# Editing a nanobody against an ArnR1-like winged helix-turn-helix protein

The target is an ArnR1-like winged helix-turn-helix domain-containing protein from Aquificales.

Target sequence: MEKVDKQINALILKFLDKMGNEGLTIAFIEGLLYDWHLFPDRHHLMNVNIRYLVNKHYIEPKSNHPILDDAMKFRITPKGKALLKKEFIDANIDLEI

Starting nanobody, numbered sequentially: QVQLQESGGGLVQPGGSLTLSCAASGYTSSIIIMGWFRQAPGKENEGVAAIIPEFGDTTYADSVKGRFTISRDNAKDTVYLRMNSLKPEDTAIYYCASKVLDSSGLRFSDYWGQGTQVTVSS

Computed backbone of the complex, before any changes:
């Protein structure tokens, strides 16, 4: 996984942690990162990043959502929060600040 | 509503340094990203550096990596661009910009400063 993807993974977790149970859509996260053009070609990378974070159980789809709004929202899991607190390490999540 | 005020521009010799400041006012708690763009004569706007003030994460254009540093002072709602090893090709109008979350929590608005001139010339 490229260094920029590791940074994007961390940012996704940080934004979702800020939103708590509200969660965010993938389109909202892409709007934050892509519109400033400081991250090259992010649309494909976001799909890779979201897939990785879901597969590792750091994020999950939000439940109890009306069909159109919440079916695409994600929220951070307790495992994802533990990663942000540096309780364990994932080489594909760059938490350097 | 957010207002951005740049300062610190000027004339400097090649190899010199400048620090730009961008002070934000208004509903600054809704600012999600702050950063710097620049526009040289006859060229398109290009992103220079950005910071996420809440988290401290930064990103830089390849052309300025290692020479420029963006930083923040959240107590003053201010970001800084420290520019070292300046080159003639860094000559541009530098704009501070912010991406602000609106009151609905679902949309972004972009706010821009007036720009400050940086000229690198012998």
């Amino acid at each position: 996984m490229e260094k920029v993807d590791k940074q994007i993974n961390a940012l996704i977790l940080k934004f979702l942690d800020k939103m708590g149970n509200e969660g965010l859509t993938i389109a909202f996260i892409e709007g934050l990162l892509y519109d400033w053009h400081l991250f090259p070609d992010r649309h494909h990378l976001m799909n890779v990043n979201i897939r990785y974070l879901v597969n590792k159980h750091y994020i999950e789809p939000k439940s109890n959502h009306p069909i159109l709004d919440d079916a695409m929202k994600f929220r951070i899991t307790p495992k994802g929060k533990a990663l942000l607190k540096k309780e364990f390490i994932d080489a594909n999540i760059d938490l350097e600040i | 509503q957010v207002q951005l005020q740049e300062s610190g521009g000027g004339l400097v010799q090649p190899g010199g340094s400048l620090t730009l400041s961008c002070a934000a006012s208004g509903y600054t708690s809704s600012i999600i990203i702050m950063g710097w763009f620049r526009q040289a004569p006859g060229k398109e706007n290009e992103g220079v550096a950005a910071i996420i003030p809440e988290f401290g994460d930064t990103t830089y254009a390849d052309s300025v990596k290692g020479r420029f540093t963006i930083s923040r002072d959240n107590a003053k709602d201010t970001v800084y661009l420290r520019m070292n090893s300046l080159k003639p090709e860094d000559t541009a109008i530098y704009y501070c910009a912010s991406k602000v979350l609106d009151s609905s929590g679902l949309r972004f608005s972009d706010y821009w400063g007036q720009g400050t001139q940086v000229t690198v010339s012998s």

All structures, and all judgments of whether an edit strengthened or weakened binding, were computed rather than measured.

## 1. D57Y/S98D/K99M

Binder D57, in CDR2, touched target L11 and formed a salt bridge with K14. In CDR3, S98 grazed target W36, while K99 lay against L32 and W36 and paired with D35. In this model, the mutant appeared worse at binding than the starting design, which remained the incumbent. It could not be placed reliably; removing both salt bridges may have contributed.

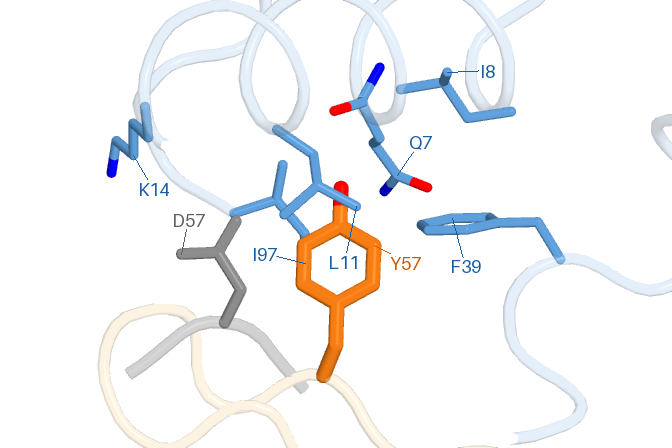
D57Y near target L11, K14 and F39, with the old side chain gray, the new one orange and target residues blue. Each close-up shows one of several predicted models, with close polar atoms joined by dashes; the text goes by what most predictions agree on, which may be fewer bonds.

## 2. T59F/L106G

Binder T59 (CDR2) rested against target L38 and F39, and L106 (CDR3) brushed F28. Relative to the incumbent, the mutant was predicted to bind far better, and replaced it. The pose shifted, F59 additionally reached target L11, and G106 made no lasting contact. The ring plausibly covered this hydrophobic patch better than threonine, though neither edit was tested alone.

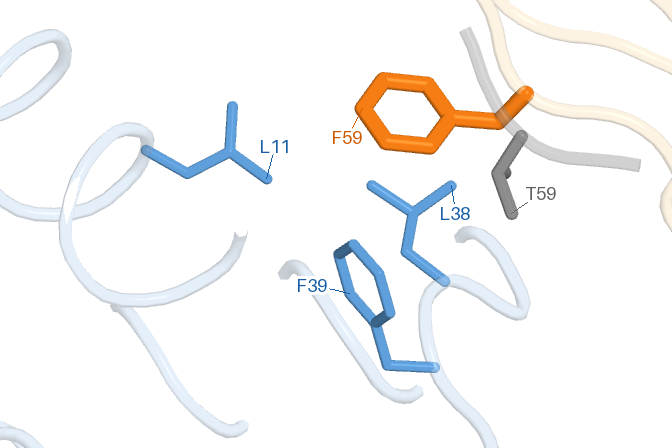
T59F beside target L11, L38 and F39.

## 3. P53L/E54W/F108L

In the binder's CDR2, P53 had no stable contact and E54 paired with target K18; F108 (CDR3) touched target M19, L24 and F28. With these edits, predicted binding was stronger, and they were kept. In a shifted pose, L53 stayed off the target, W54 lay against F15 and K18, and L108 met F28, G31 and L32. Tryptophan can cover both an aromatic ring and lysine's hydrocarbon stem, perhaps outweighing the lost salt bridge.

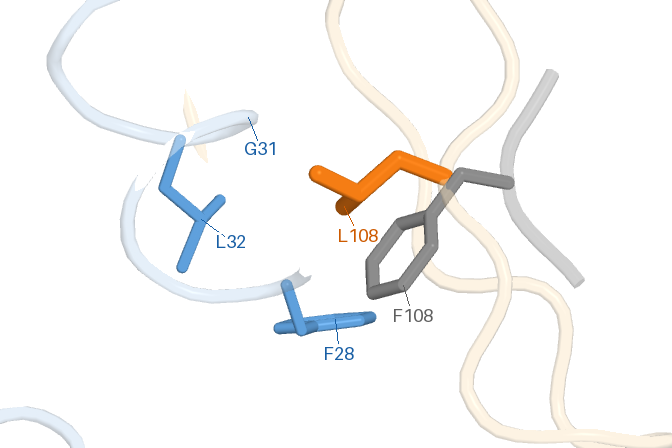
F108L near target F28, G31 and L32, with the old binder laid onto the new pose.

## 4. L108F

This edit restored phenylalanine where binder L108 touched target F28, G31 and L32. Computed binding went down, so leucine stayed. F108 had the same partners, but binder K99 lost a hydrogen bond to the target's G31 backbone. The larger ring may have fitted less comfortably against this helix.

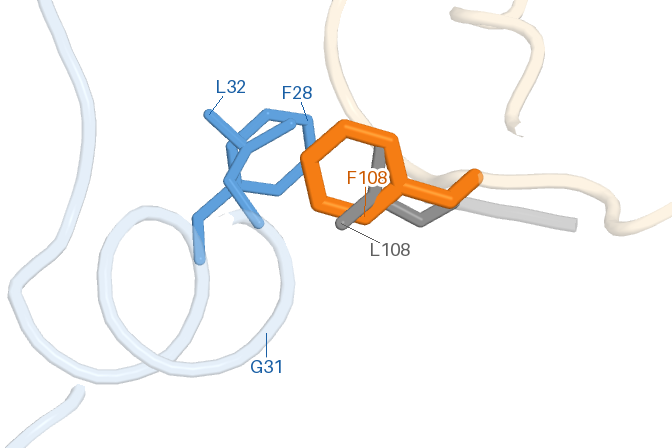
L108F against target F28, G31 and L32.

## 5. A50M/D57T/L108G

Binder A50 (CDR2) skimmed target W36 and L38, D57 paired with target K14 and touched I97, and L108 met target F28, G31 and L32. The mutant outperformed the incumbent in the prediction and took over. M50 settled against target W36 and L38, T57 retained I97, and G108 only brushed F28. Methionine's added packing may explain the gain, which came despite losing the salt bridges to target K14 and D35.

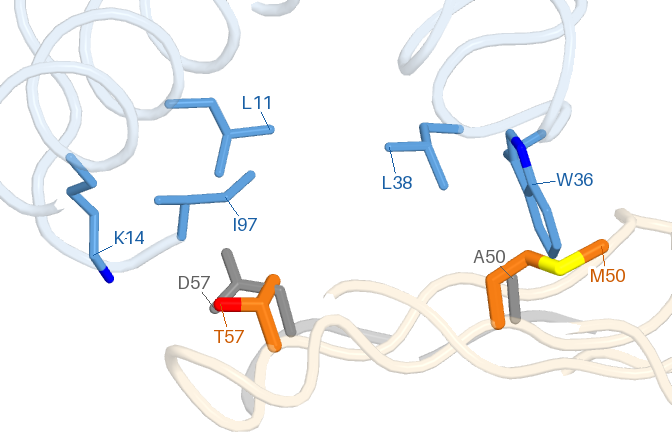
D57T and A50M among target L11, K14, W36, L38 and I97.

## 6. W54R

Binder W54 now covered target F15, K18 and M19. In this model, W54R appeared to leave the binder far worse at binding and was dropped. No dependable pose emerged. Arginine probably sacrificed hydrophobic coverage while bringing positive charge toward target K18.

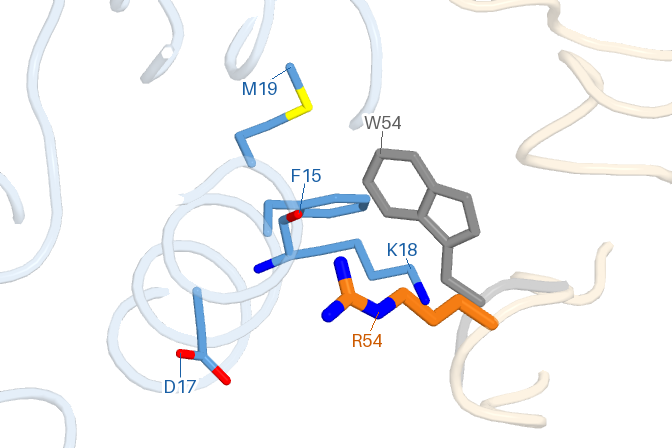
W54R near target F15, K18 and M19, with the mutant laid onto the earlier pose.

## 7. G35M/S98F

Binder G35 (CDR1) and S98 both lay just within reach of target W36. Relative to the incumbent, the mutant was expected to bind far worse and was discarded. M35 pressed against W36, but F98 found no stable partner, and binder I33 lost W36. The added bulk may have disturbed existing packing, and new salt bridges to target D35 did not compensate.

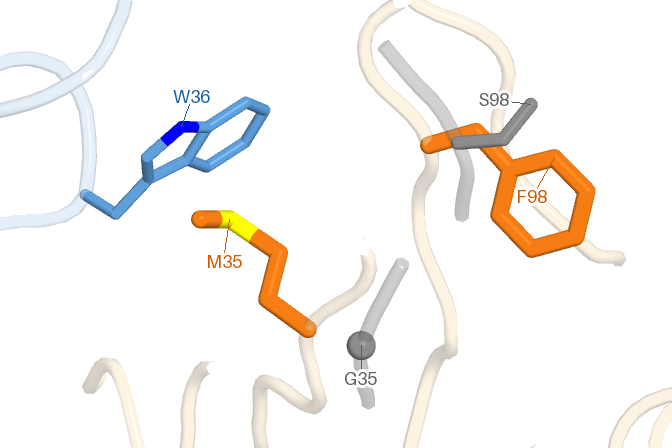
G35M and S98F around target W36.

## 8. I52W/T57F/L101W

Binder I52 (CDR2) touched target F15, T57 touched target I97, and L101 (CDR3) touched target M19 and F28. With all three enlarged to aromatics, modelled binding was far weaker, and the incumbent stood. The model found no convincing placement. Crowding was plausible, but no single edit could be blamed.

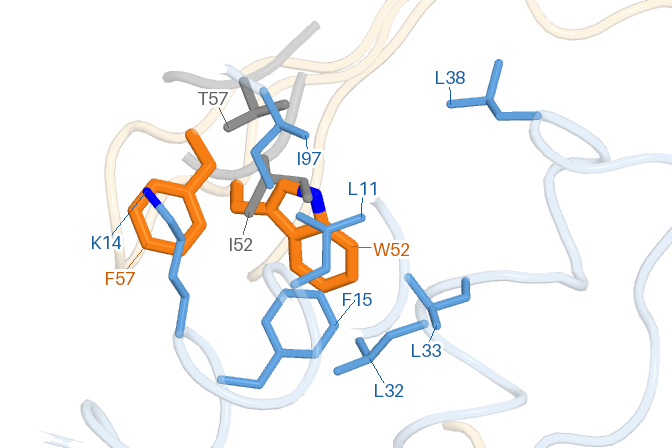
I52W and T57F near target L11, K14, F15 and I97.

## 9. I52F/L101V

These edits replaced binder I52, against target F15, and L101, against target M19 and F28. Predicted binding fell steeply, and neither was kept. F52 still touched F15, V101 retained only F28, and binder K99 lost target W36. Valine was probably too short to reach M19, and the ring at 52 may have fitted poorly.

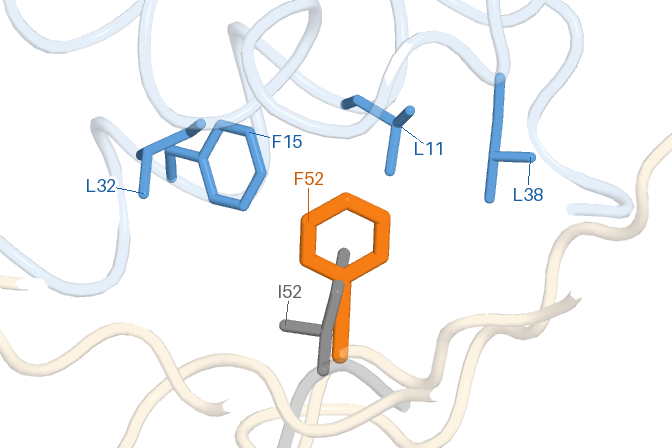
I52F near target L11, F15, L32 and L38.

## 10. I52S

Here binder I52, the neighbor of target F15, alone became serine. The mutant badly underperformed the incumbent in the prediction and was set aside. Its pose was unresolved. Small, polar serine presumably left a gap beside F15; together with the aromatic mutants, this suggested a site suited to a medium-sized aliphatic group.

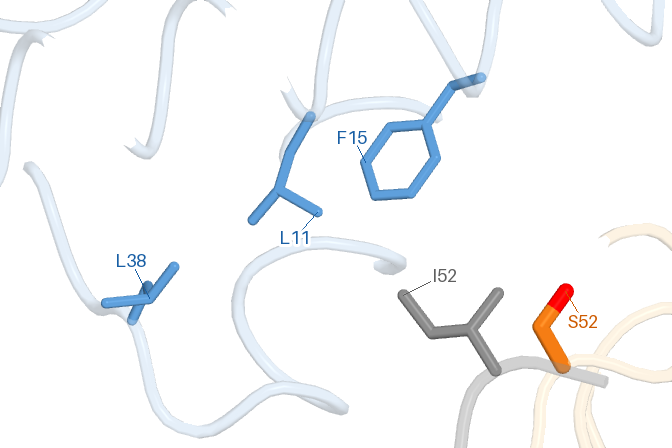
I52S near target L11, F15 and L38.

## 11. I33L/F59Y/G106A

Binder I33 (CDR1) touched target L32 and W36, F59 covered L11, L38 and F39, and G106 grazed F28. In this model, the mutant appeared worse at binding and was not retained. L33 held only target W36, Y59 held only L38, and A106 skimmed T25 and F28. Even conservative swaps thinned the packing, perhaps through altered branching at 33 or the hydroxyl at 59.

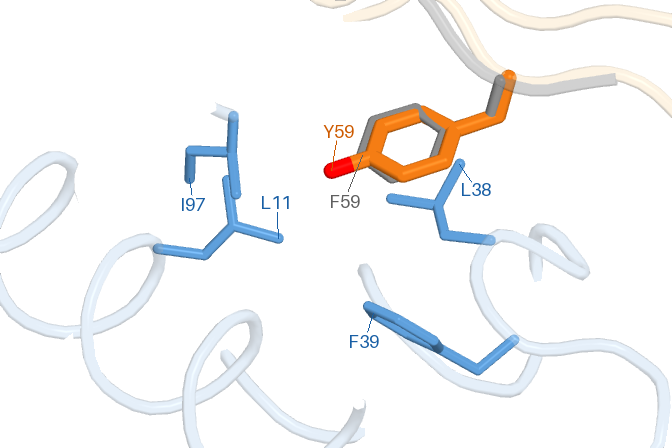
F59Y near target L11, L38, F39 and I97.

## 12. W54R/T57D

Binder W54 lay across target F15, K18 and M19, and T57 against target I97. Relative to the incumbent, the mutant was predicted to bind far worse and was rejected. No trustworthy pose was found. Restoring aspartate, once the partner of target K14, did not rescue arginine at 54.

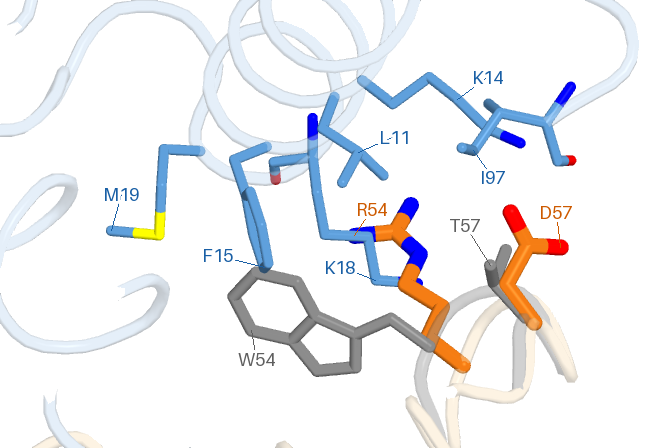
W54R and T57D near target K14, F15, K18 and I97, with the mutant laid onto the earlier pose.

## 13. I33P/F59Q

Binder I33 rested on target L32 and W36, and F59 on target L11, L38 and F39. With these edits, computed binding was far weaker, leaving the incumbent in place. The binding arrangement was uncertain. Proline could have distorted CDR1, while polar glutamine was probably a poor cover for the hydrophobic patch.

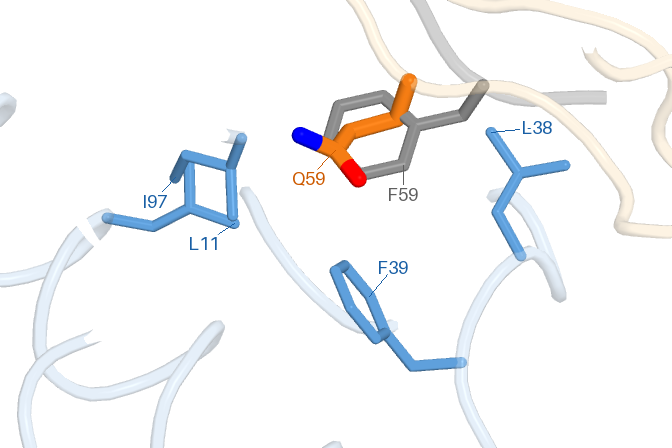
F59Q near target L11, L38, F39 and I97.

## 14. I32L/F55I/A97S

Binder I32 (CDR1) touched target F28 and L32, F55 (CDR2) spanned target K14, F15 and K18, and A97 (CDR3) met target W36. Modelled binding dropped sharply, and the edits were discarded. The pose moved: the new leucine added target K18, S97 stayed against W36, and I55 kept only K14. Losing the ring against F15, or putting a hydroxyl beside W36, may have been costly.

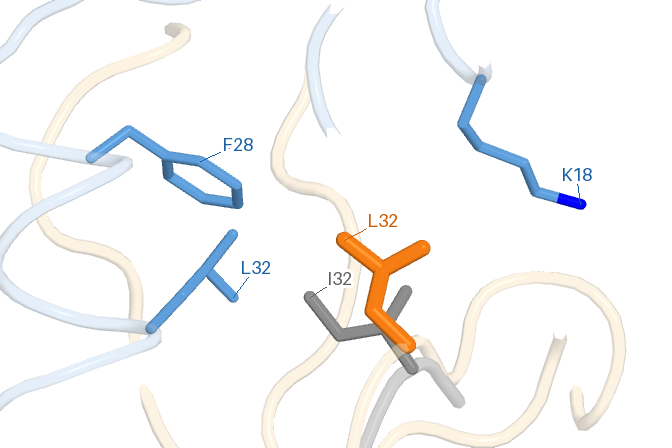
I32L near target K18, F28 and L32.

## 15. W54E

This edit returned binder W54, over target F15, K18 and M19, to glutamate. The mutant was predicted to fall far short of the incumbent, so tryptophan stayed. E54 regained the salt bridge to target K18 but reached neither F15 nor M19. With both charges disfavored here, broad nonpolar coverage seemed to matter more than charge pairing.

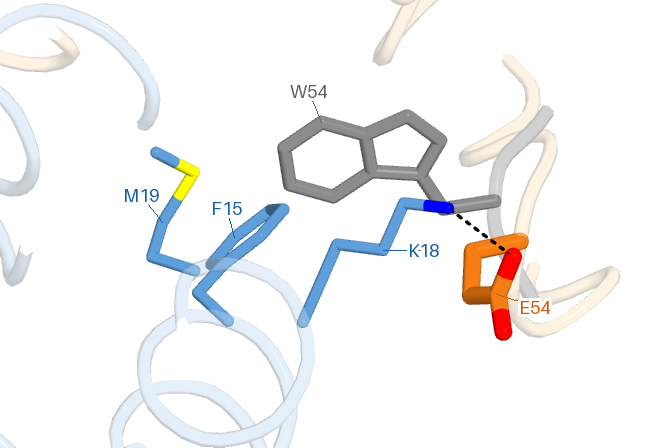
W54E beside target F15, K18 and M19.

## 16. I52F/F55N

Binder I52 and F55 both touched target F15, with F55 also lying along K14 and K18. In this model, the mutant appeared far worse at binding and was dropped. It had no reliable placement. Altering both residues probably disrupted the packing around target F15.

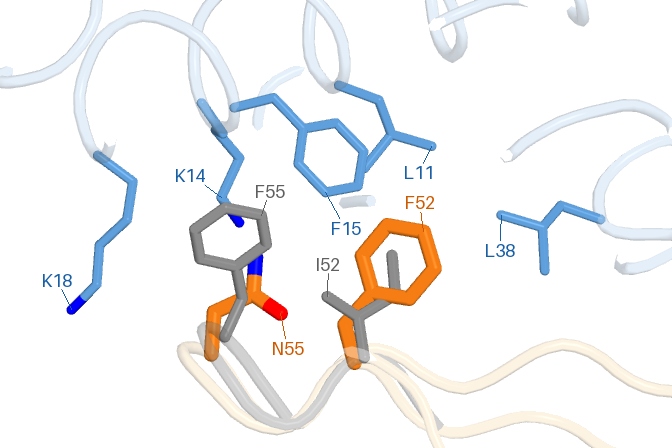
I52F and F55N near target K14, F15 and K18, with the mutant laid onto the earlier pose.

## 17. A97L

Binder A97 presented just a methyl group to target W36. Relative to the incumbent, A97L was expected to bind better, and was adopted. L97 still met W36, and the pose shifted so that binder M50 reached target F39, I52 reached L11 and K99 reached G31, although W54 lost M19 and F59 lost L38. Leucine likely filled the space beside W36 more completely.

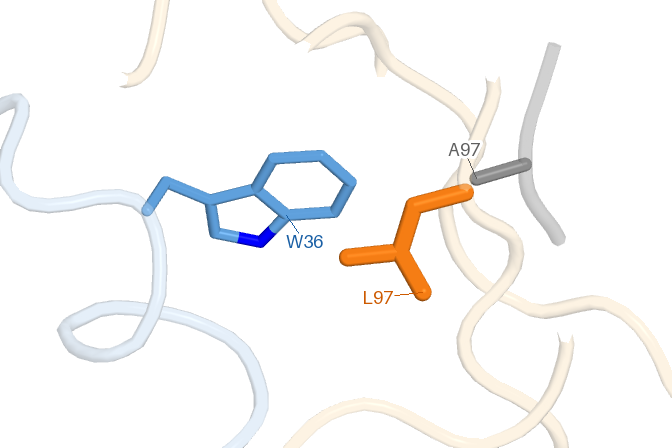
A97L against target W36.

## 18. W54E/T57D/L101F

Binder W54 touched target F15 and K18, T57 touched target I97, and L101 touched target M19 and F28. With these edits, predicted binding was weaker, and the incumbent stayed. E54 and D57 formed salt bridges with target K18 and K14, and F101 met target F15, F28 and L32, but binder I32 lost F28 and L32. The new ring may have displaced useful packing, and giving up tryptophan had already been costly alone.

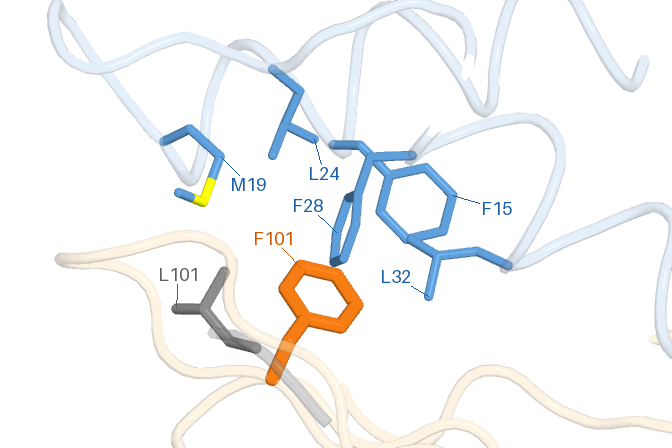
L101F among target F15, M19, F28 and L32.

## What this target wants from a binder

The best design was mutant 17, carrying A50M/P53L/E54W/D57T/T59F/A97L/L106G/F108G. It was predicted to bind far better than the start, with a confidently modelled interface.

Final sequence: QVQLQESGGGLVQPGGSLTLSCAASGYTSSIIIMGWFRQAPGKENEGVAMIILWFGTTFYADSVKGRFTISRDNAKDTVYLRMNSLKPEDTAIYYCLSKVLDSSGGRGSDYWGQGTQVTVSS

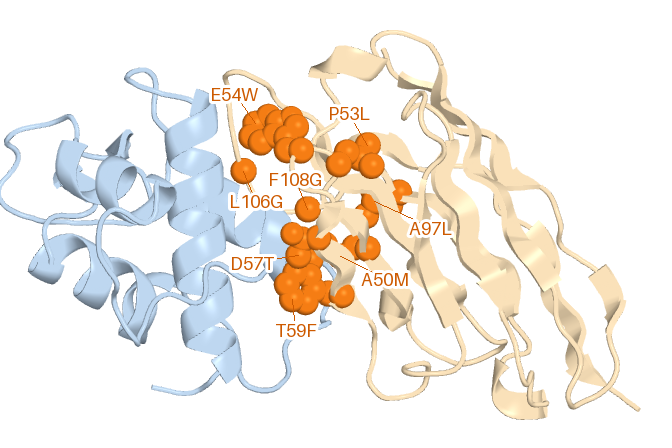
The final complex, with the target pale blue, the binder pale orange and side chains differing from the start as orange spheres.

The predictions favored closely fitted hydrophobic side chains. Target W36 was surrounded by binder I33, framework F37, M50, L97 and K99, with leucine preferred over alanine at 97. Around target F15, the favored binder residues were aliphatic I32 and I52 and aromatic W54 and F55. Binder F59 covered target L11 and F39, while L101 reached target M19 and F28. Binder K99 supplied polar anchoring, pairing with target D35 and hydrogen-bonding to the G31 backbone. Glycine was tolerated at binder 106 and 108, although always introduced alongside other edits.

Single edits argued against either charge at binder 54, serine at 52 and phenylalanine at 108. Combined edits gave less certain warnings against aromatics at 52, bulk at 35 and 98, polar groups at 55 and 59, and replacing I33 or L101. Above all, the predictions favored preserving hydrophobic packing over trading it for salt bridges to target K14 and K18.